Engineer: The target is a putative transcriptional regulator from bacteria, possibly just one domain of it: MIKCHLSRLMGERKLKIIDVARGSGVPRHMVAKLYYETAKRIDLETIDRLCRFFNCQVGDLFEYIPEKHTDKQDETNQR

The starting antibody Fv, numbered sequentially along each chain, is: VH: EVKLEESGGGLVQPGGSMKLSCVASGIAFEFKGMSWVRQSPEKGLEWVAEIKSKPQDYATHYAASVKGRFTISRDDSKSSVYLQMNNLRPEDTGIYYCTTGGGGDNVLGYWGQGTSLTVSS VL: DIVLTQSPASLAVSLGQRATISCRASESVKKDNINRMNWFQQRPGQPPKLLIYAASRLFSGVPARFSGSGSGTDFSLNIHPMEEDDTAMYFCQQSYKLPLTFGGGTKLEIK

Backbone model:
Amino acid sequence: MIKCHLSRLMGERKLKIIDVARGSGVPRHMVAKLYYETAKRIDLETIDRLCRFFNCQVGDLFEYIPEKHTDKQDETNQR
Amino acid sequence: EVKLEESGGGLVQPGGSMKLSCVASGIAFEFKGMSWVRQSPEKGLEWVAEIKSKPQDYATHYAASVKGRFTISRDDSKSSVYLQMNNLRPEDTGIYYCTTGGGGDNVLGYWGQGTSLTVSS
Amino acid sequence: DIVLTQSPASLAVSLGQRATISCRASESVKKDNINRMNWFQQRPGQPPKLLIYAASRLFSGVPARFSGSGSGTDFSLNIHPMEEDDTAMYFCQQSYKLPLTFGGGTKLEIK
């Protein structure tokens, strides 16, 4: 799954959704979706604006968290 | 592009006062914390002071060596941060850099060119 | 205050080879699963320039030949391949808590 860290970045700086929208130029509705983690899609321009506003990399905004799978689930014979 | 330009350094006698200024451009200044860092041959790089943005109530913090003598302030309408330095000592001699965040909280991602302060009799 | 100890104090590396600089913190700088250790380059007569933050993340505009690693208290900066323009002072800096502190620096030059 993809974890969005916008709420943490905002919390560290005590920024409100409207502060980020104003400072980054990202529409308030989109900032809210990222804050509440309900967004399913994001365009590259939004990512660019947020990275510029926070002076960070994409990996600071989003983190890929693999599902927990064990290598021992492989019961197939080798060949 | 982010630019930070310091000014106001120079030569001053011990016990004297000096005010440094830094003008920022290319950032949403009203939402950014600002800091001063100094550098000397004897002590290397030293964080001096910070001032938070308006959402954090402009909170200020100081290094122990300057607390009570230095005052950091900002004017968001001018995209400027200031460092008022009183009761200056020879150990305050150095290059003073204006910095702002980048990469994360308390990460000093952008720096000005620095302004030189010499405290000598 | 968190003391950052860099080693070596000086390092000479042949062009094209690997340079490795270490930084040890007097206490862990890891918070919220983020290692809050950063690396700076300072060329003579210039301000410090951020290279690496969060131990291993490249800052904007920094070449991929710079890399960082480590966790908790022990951190390294790697430069590979070494180029002439990499002759500079290198500093680690912790962003874990105030006061922010810097390592003493490592002078890196071409051998």
């Amino acid at each position: 799954m993809i974890k969005c860290h916008l709420s943490r970045l905002m919390g560290e700086r005590k920024l409100k959704i409207i502060d980020v929208a104003r400072g980054s130029g990202v529409p308030r509705h989109m900032v809210a979706k990222l804050y509440y983690e309900t967004a399913k899609r994001i365009d590259l321009e939004t990512i660019d604006r947020l990275c510029r506003f926070f002076n960070c990399q994409v990996g600071d905004l989003f983190e890929y968290i693999p599902e927990k799978h064990t290598d021992k689930q492989d019961e197939t014979n080798q060949r | 592009e982010v630019k930070l330009e310091e000014s106001g350094g120079g030569l001053v006698q011990p016990g004297g006062s000096m005010k440094l200024s830094c003008v920022a451009s290319g950032i949403a200044f009203e939402f950014k914390g600002m800091s001063w860092v100094r550098q000397s041959p004897e002590k290397g790089l030293e964080w001096v002071a910070e001032i938070k943005s308006k959402p954090q109530d402009y909170a200020t913090h100081y290094a122990a060596s300057v607390k009570g003598r230095f005052t950091i302030s900002r004017d968001d309408s001018k995209s400027s941060v200031y460092l008022q330095m009183n009761n200056l000592r020879p150990e305050d001699t150095g290059i003073y850099y204006c910095t702002t965040g980048g990469g994360g909280d308390n990460v000093l991602g952008y720096w000005g060119q620095g302004t030189s302060l010499t405290v000598s009799s | 205050d968190i003391v950052l100890t860099q080693s070596p104090a000086s390092l000479a590396v042949s062009l094209g080879q690997r340079a490795t600089i270490s930084c040890r913190a007097s206490e862990s700088v890891k918070k919220d699963n983020i290692n809050r250790m950063n690396w700076f380059q300072q060329r003579p007569g210039q301000p410090p320039k951020l290279l690496i933050y969060a131990a291993s993340r490249l800052f904007s505009g920094v070449p991929a030949r710079f890399s960082g690693s480590g966790s908790g208290t022990d951190f390294s900066l790697n430069i590979h391949p070494m180029e002439e323009d990499d002759t500079a002072m290198y500093f680690c800096q912790q962003s874990y808590k105030l006061p922010l502190t810097f390592g003493g620096g490592t002078k890196l030059e071409i051998k």

Analyst: Every structure and binding outcome here is a computational prediction, and none comes from an assay.

Engineer: Should light R36->L and light F59->L go into affinity maturation?

Analyst: No; together they are predicted to undermine binding. Light R36 in CDR-L1 grazes target E12, and light F59 in CDR-L2 grazes target N55 and Q57. The variant has no reliable pose, so I can't say which replacement costs more. The start remains our working design.

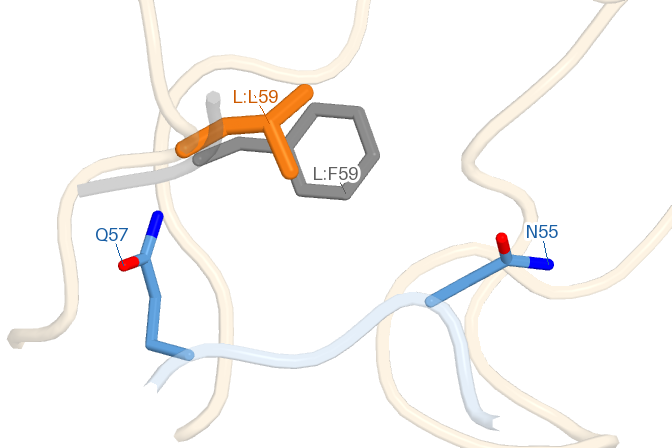
Light F59->L, laid onto the earlier pose near target N55 and Q57, with the old side chain gray, the new one orange and target residues blue. Only one of the repeated predictions is pictured each time, with dashes for its possible hydrogen bonds; the text counts only contacts that most of the models share.

Engineer: What do heavy K32->D and heavy Q56->N do to target engagement?

Analyst: Probably weaken it, so we keep neither. Heavy K32 in CDR-H1 hydrogen-bonds to the backbone of target F53, and heavy Q56 in CDR-H2 rests against target R13 and K14. No dependable pose emerges. Aspartate can't donate lysine's hydrogen bond, which may matter, though this round doesn't separate the replacements.

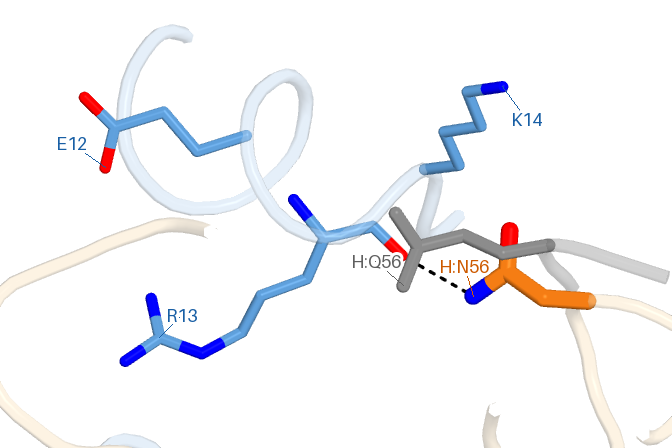
Heavy Q56->N beside target E12, R13 and K14.

Engineer: Sort heavy A28->P with heavy G101->E: stronger binder, weaker binder or no change?

Analyst: Predicted stronger, and this becomes the working design. In CDR-H1, proline keeps alanine's contact with target F53 but gives up G23. In CDR-H3, glutamate keeps glycine's backbone hydrogen bond to target N55 and adds a salt bridge to R13. Heavy E30 also pairs with target R22, and heavy D105 meets target E12. The charge pairing plausibly helps, but neither replacement can claim the gain alone.

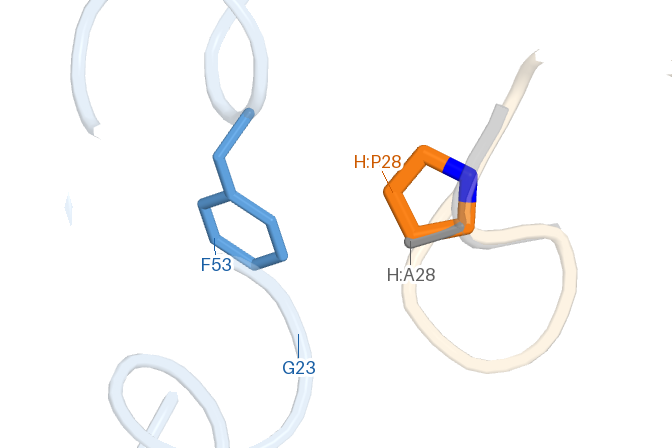
Heavy A28->P beside target G23 and F53.

Engineer: Suppose I claim heavy Q56->N alone beats the working design. Do you agree?

Analyst: I disagree; predicted binding is about equal, so glutamine stays. The shorter amide still touches target K14 and trades packing against R13 for a hydrogen bond to its backbone. Heavy P55 gains target D19, while heavy F31 loses target L15. This points to heavy K32->D as the earlier problem, although the background has since changed.

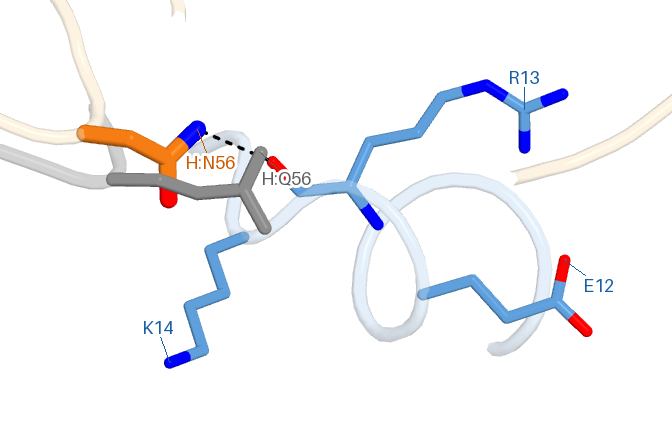
Heavy Q56->N near target E12, R13 and K14.

Engineer: Is light Y53->I worth taking forward?

Analyst: No; it is predicted to undermine binding severely. This framework tyrosine lies against target Q57 and D60, hydrogen-bonding to the Q57 backbone and to D60. Isoleucine lacks both the ring and the hydroxyl, which may explain why no convincing pose forms.

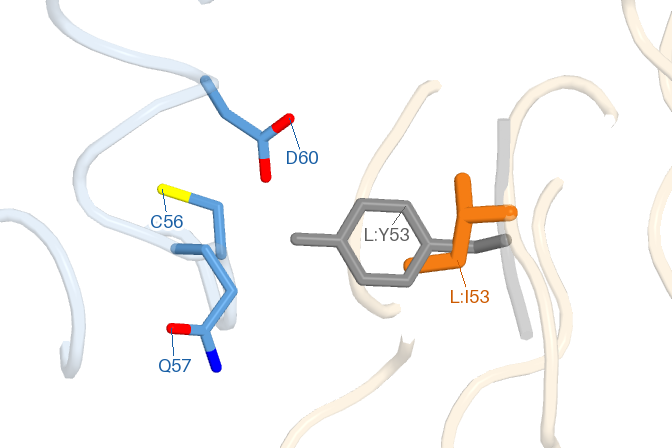
Light Y53->I beside target C56, Q57 and D60.

Engineer: Predict the consequence of heavy P28->Y with light I34->Q.

Analyst: Probably much weaker engagement, so both are dropped. Heavy P28 sits against target F53, while light I34 in CDR-L1 only brushes target R8. The variant can't be placed with confidence. Tyrosine may be too bulky there, but the glutamine could also contribute.

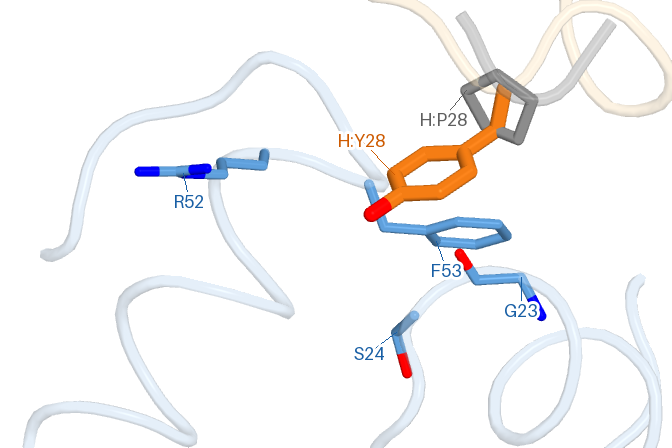
Heavy P28->Y near target G23, S24, R52 and F53.

Engineer: Which bin does heavy P28->L fall into?

Analyst: Predicted weaker, so proline stays. Its contact with target F53 gives way to an uncertain pose. Alanine and proline both fit here, so I infer that compactness matters more than added hydrophobic surface.

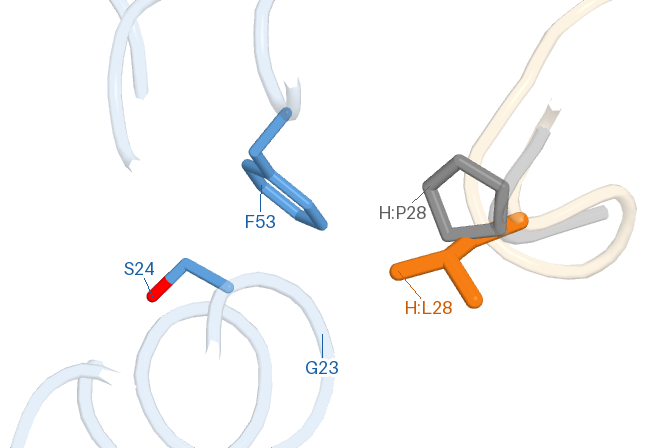
Heavy P28->L near target G23, S24 and F53.

Engineer: Light I34->F makes a better binder. Agree or disagree?

Analyst: Disagree; it is predicted to bind worse, and we leave it out. The ring packs against target R8, which isoleucine hardly reaches, and the acidic heavy D105 and light D32 no longer crowd target E12. Both sound helpful. Light Y53 does lose its packing against target Q57, but the contacts don't clearly explain the decline.

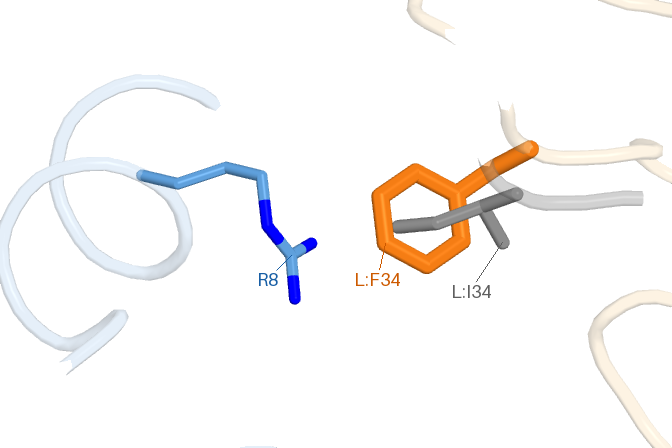
Light I34->F beside target R8.

Engineer: Should we adopt heavy F31->I?

Analyst: No; the predicted loss of binding is large. This CDR-H1 phenylalanine spans target L15 and the helical residues D19, G23 and F53. With isoleucine there is no trustworthy pose. Glycine leaves a helix surface exposed, and a flat ring may cover that patch better than a branched chain can.

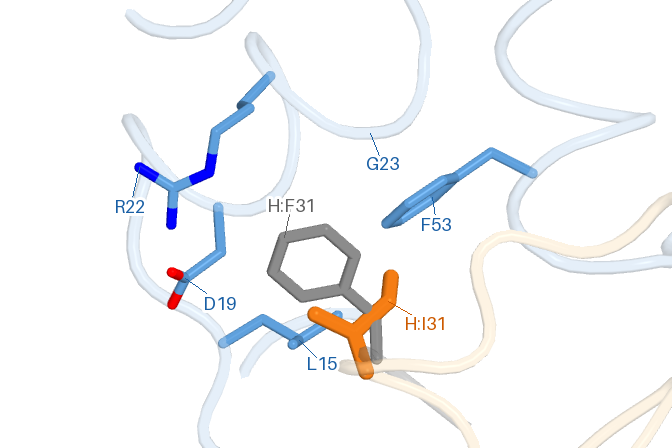
Heavy F31->I among target L15, D19, R22, G23 and F53.

Engineer: How does heavy P55->A affect engagement?

Analyst: It probably strengthens it, and alanine joins the working design. Both residues touch target L15 from CDR-H2, so the contacts don't account for the gain. Removing proline's backbone constraint may let the loop settle more comfortably.

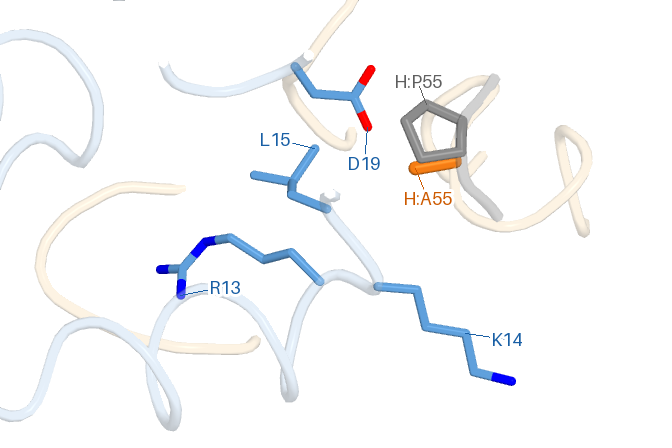
Heavy P55->A near target R13, K14, L15 and D19.

Engineer: Stronger, weaker or unchanged for light Y53->L?

Analyst: Predicted weaker, so tyrosine stays. Its hold on target Q57 and D60 goes, and leucine makes no lasting contact. Heavy K32 and light F59 pick up target N55, and heavy G103 bonds to the F54 backbone. However, heavy E101 loses its bond to target N55, heavy D105 leaves E12, and light R57 loses the G59 backbone. With both aliphatic substitutes faring worse, this polar patch seems to want tyrosine's ring, hydroxyl or both.

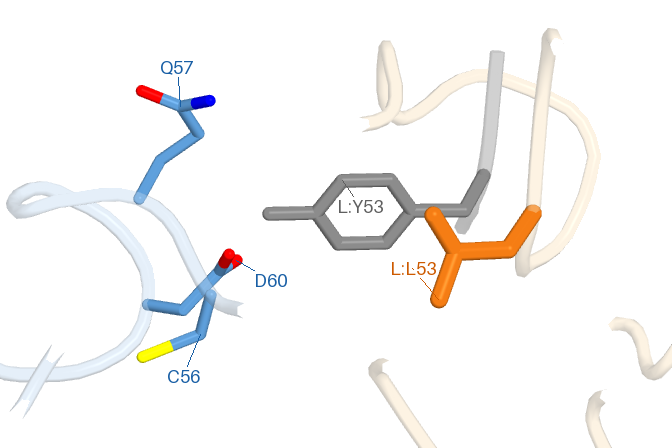
Light Y53->L beside target C56, Q57 and D60.

Engineer: Would you agree that heavy F31->R with light S60->T improves on the working design?

Analyst: No; the pair is predicted to bind far worse and is set aside. Heavy F31 by now also reaches target R22, while light S60 in CDR-L2 only skims target Q57. The pose becomes unreliable. I suspect the arginine, which replaces a ring with a positive charge near target R22, but its effect isn't isolated.

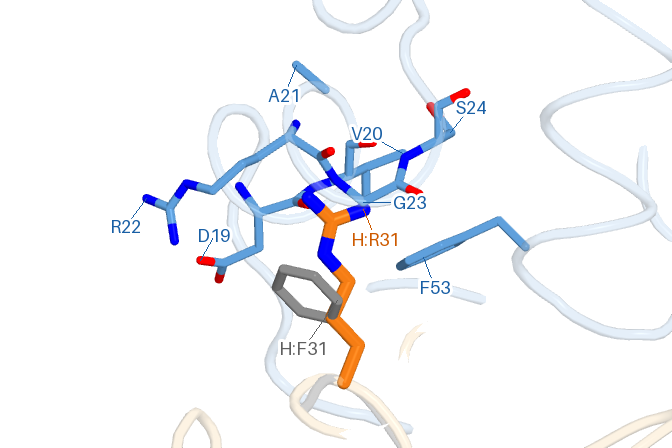
Heavy F31->R, laid onto the earlier pose near target D19, R22, G23 and F53.

Engineer: Do light R57->H and light F59->Y belong in the maturation set?

Analyst: No; predicted binding falls sharply. Light R57 in CDR-L2 lies against target G59 and D60, bonding to the G59 backbone and forming a salt bridge with D60. Light F59 has little contact with target N55 and Q57. No clear pose remains. Histidine is shorter and mostly neutral, so losing the bridge is a plausible cause, though the tyrosine may share the blame.

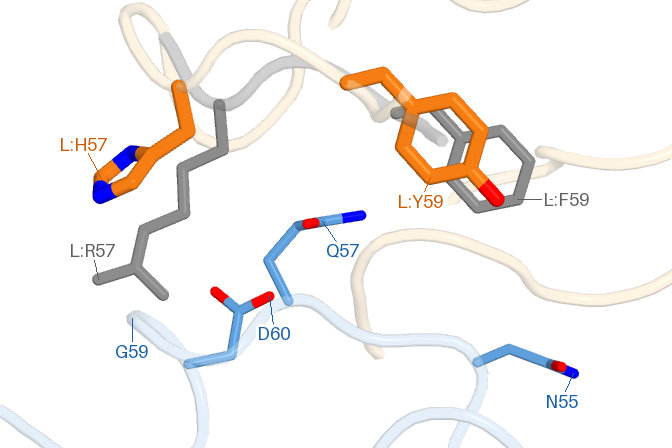
Light R57->H and light F59->Y near target N55, Q57, G59 and D60.

Engineer: What do you predict for heavy F31->Y?

Analyst: Probably no real change in engagement, so we keep phenylalanine. Tyrosine still covers target L15, D19, G23 and F53, but not R22. Heavy E30 loses its bridge to target R22, and light L58 its backbone bond to target Q57. Retaining the aromatic ring seems enough to hold binding level.

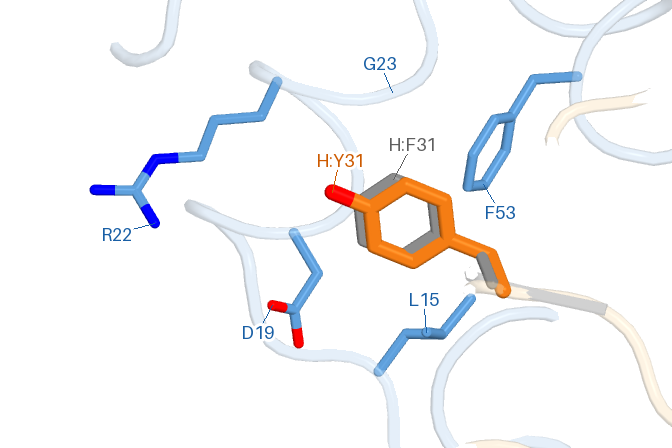
Heavy F31->Y among target L15, D19, R22, G23 and F53.

Engineer: Where do you sort heavy G104->L with light R36->T?

Analyst: Among the predicted weaker binders, so neither stays. In CDR-H3, glycine grazes target R13, and leucine merely grazes L9, R13 and D60. Light R36 now has a salt bridge to target E12, whereas threonine makes no stable contact. Heavy A55 gains target K14 and heavy G103 gains bonds to R13 and F54, but heavy D105 loses E12. The missing bridge may outweigh the gains, though the leucine could also hurt.

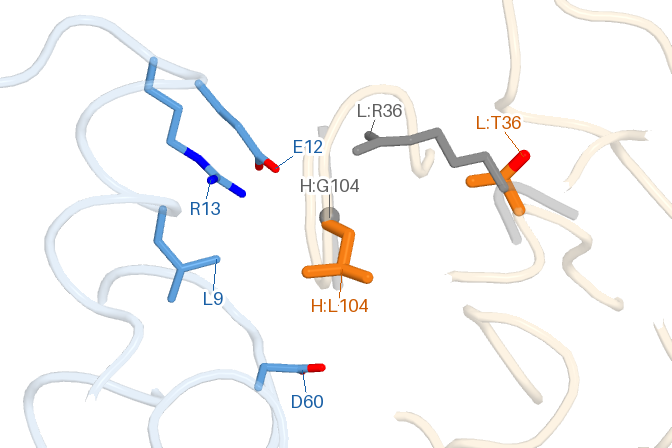
Heavy G104->L and light R36->T near target L9, E12, R13 and D60.

Engineer: My claim is that heavy F31->L binds better. Agree?

Analyst: I disagree; it is predicted to bind far worse, and phenylalanine stays. The ring's broad contact from target L15 to F53 is replaced by no credible pose. Leucine fares like isoleucine while tyrosine is tolerated, suggesting that aromatic shape counts for more than hydrophobicity alone.

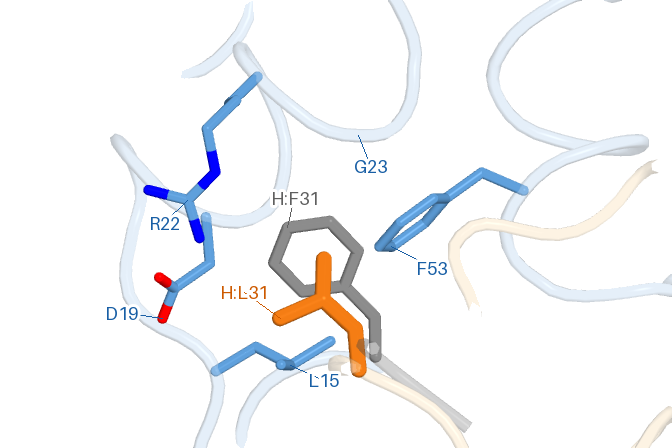
Heavy F31->L among target L15, D19, R22, G23 and F53.

Engineer: Should heavy D105->I go forward?

Analyst: Yes; it is predicted to boost binding and enters the working design. This CDR-H3 aspartate presses against target E12, acid against acid. Isoleucine packs against both E12 and R13, although light L58 loses its backbone bond to target Q57. It likely removes repulsion while covering the nonpolar stems of those helical side chains.

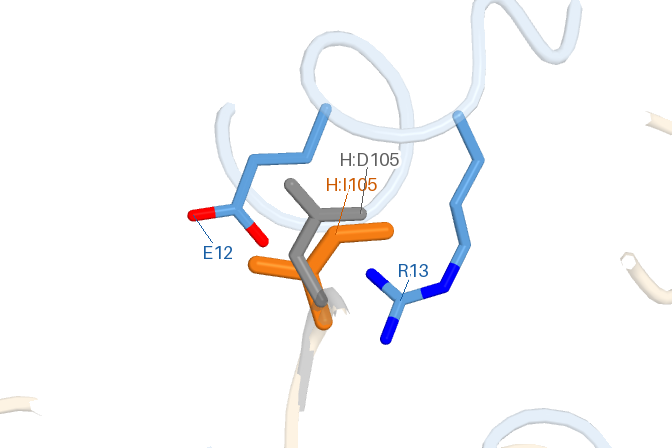
Heavy D105->I beside target E12 and R13.

Engineer: Which design comes out best overall?

Analyst: The one carrying heavy A28->P, P55->A, G101->E and D105->I, with the light chain unchanged. It is predicted to bind far better than the start, with moderate confidence in the modelled interface.

Its sequence is: VH: EVKLEESGGGLVQPGGSMKLSCVASGIPFEFKGMSWVRQSPEKGLEWVAEIKSKAQDYATHYAASVKGRFTISRDDSKSSVYLQMNNLRPEDTGIYYCTTEGGGINVLGYWGQGTSLTVSS VL: DIVLTQSPASLAVSLGQRATISCRASESVKKDNINRMNWFQQRPGQPPKLLIYAASRLFSGVPARFSGSGSGTDFSLNIHPMEEDDTAMYFCQQSYKLPLTFGGGTKLEIK

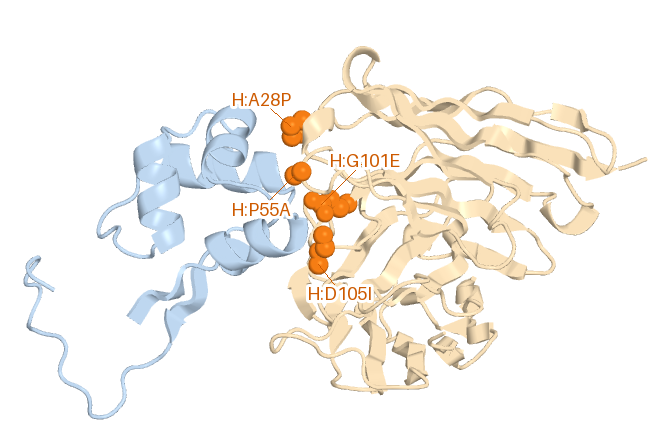
The final complex, with the target pale blue, the binder pale orange and side chains that differ from the start as orange spheres.

Engineer: So what does this target want from a binder?

Analyst: The predictions favor an aromatic ring at heavy 31 over target L15, D19, G23 and F53, a compact residue at heavy 28, and alanine over proline at heavy 55. Around target E12 and R13, they favor isoleucine at heavy 105 and probably glutamate at heavy 101, while CDR-H3 backbone bonds hold target N55. Target D60 is best met by tyrosine at light 53 and, it seems, arginine at light 57.

Heavy K32 and light R36 look worth keeping, though each changes only in paired replacements, and heavy 56 accepts either amide. The predictions argue against aliphatic residues at heavy 31 or light 53, bulk at heavy 28, phenylalanine at light 34, and an acid at heavy 105 facing target E12.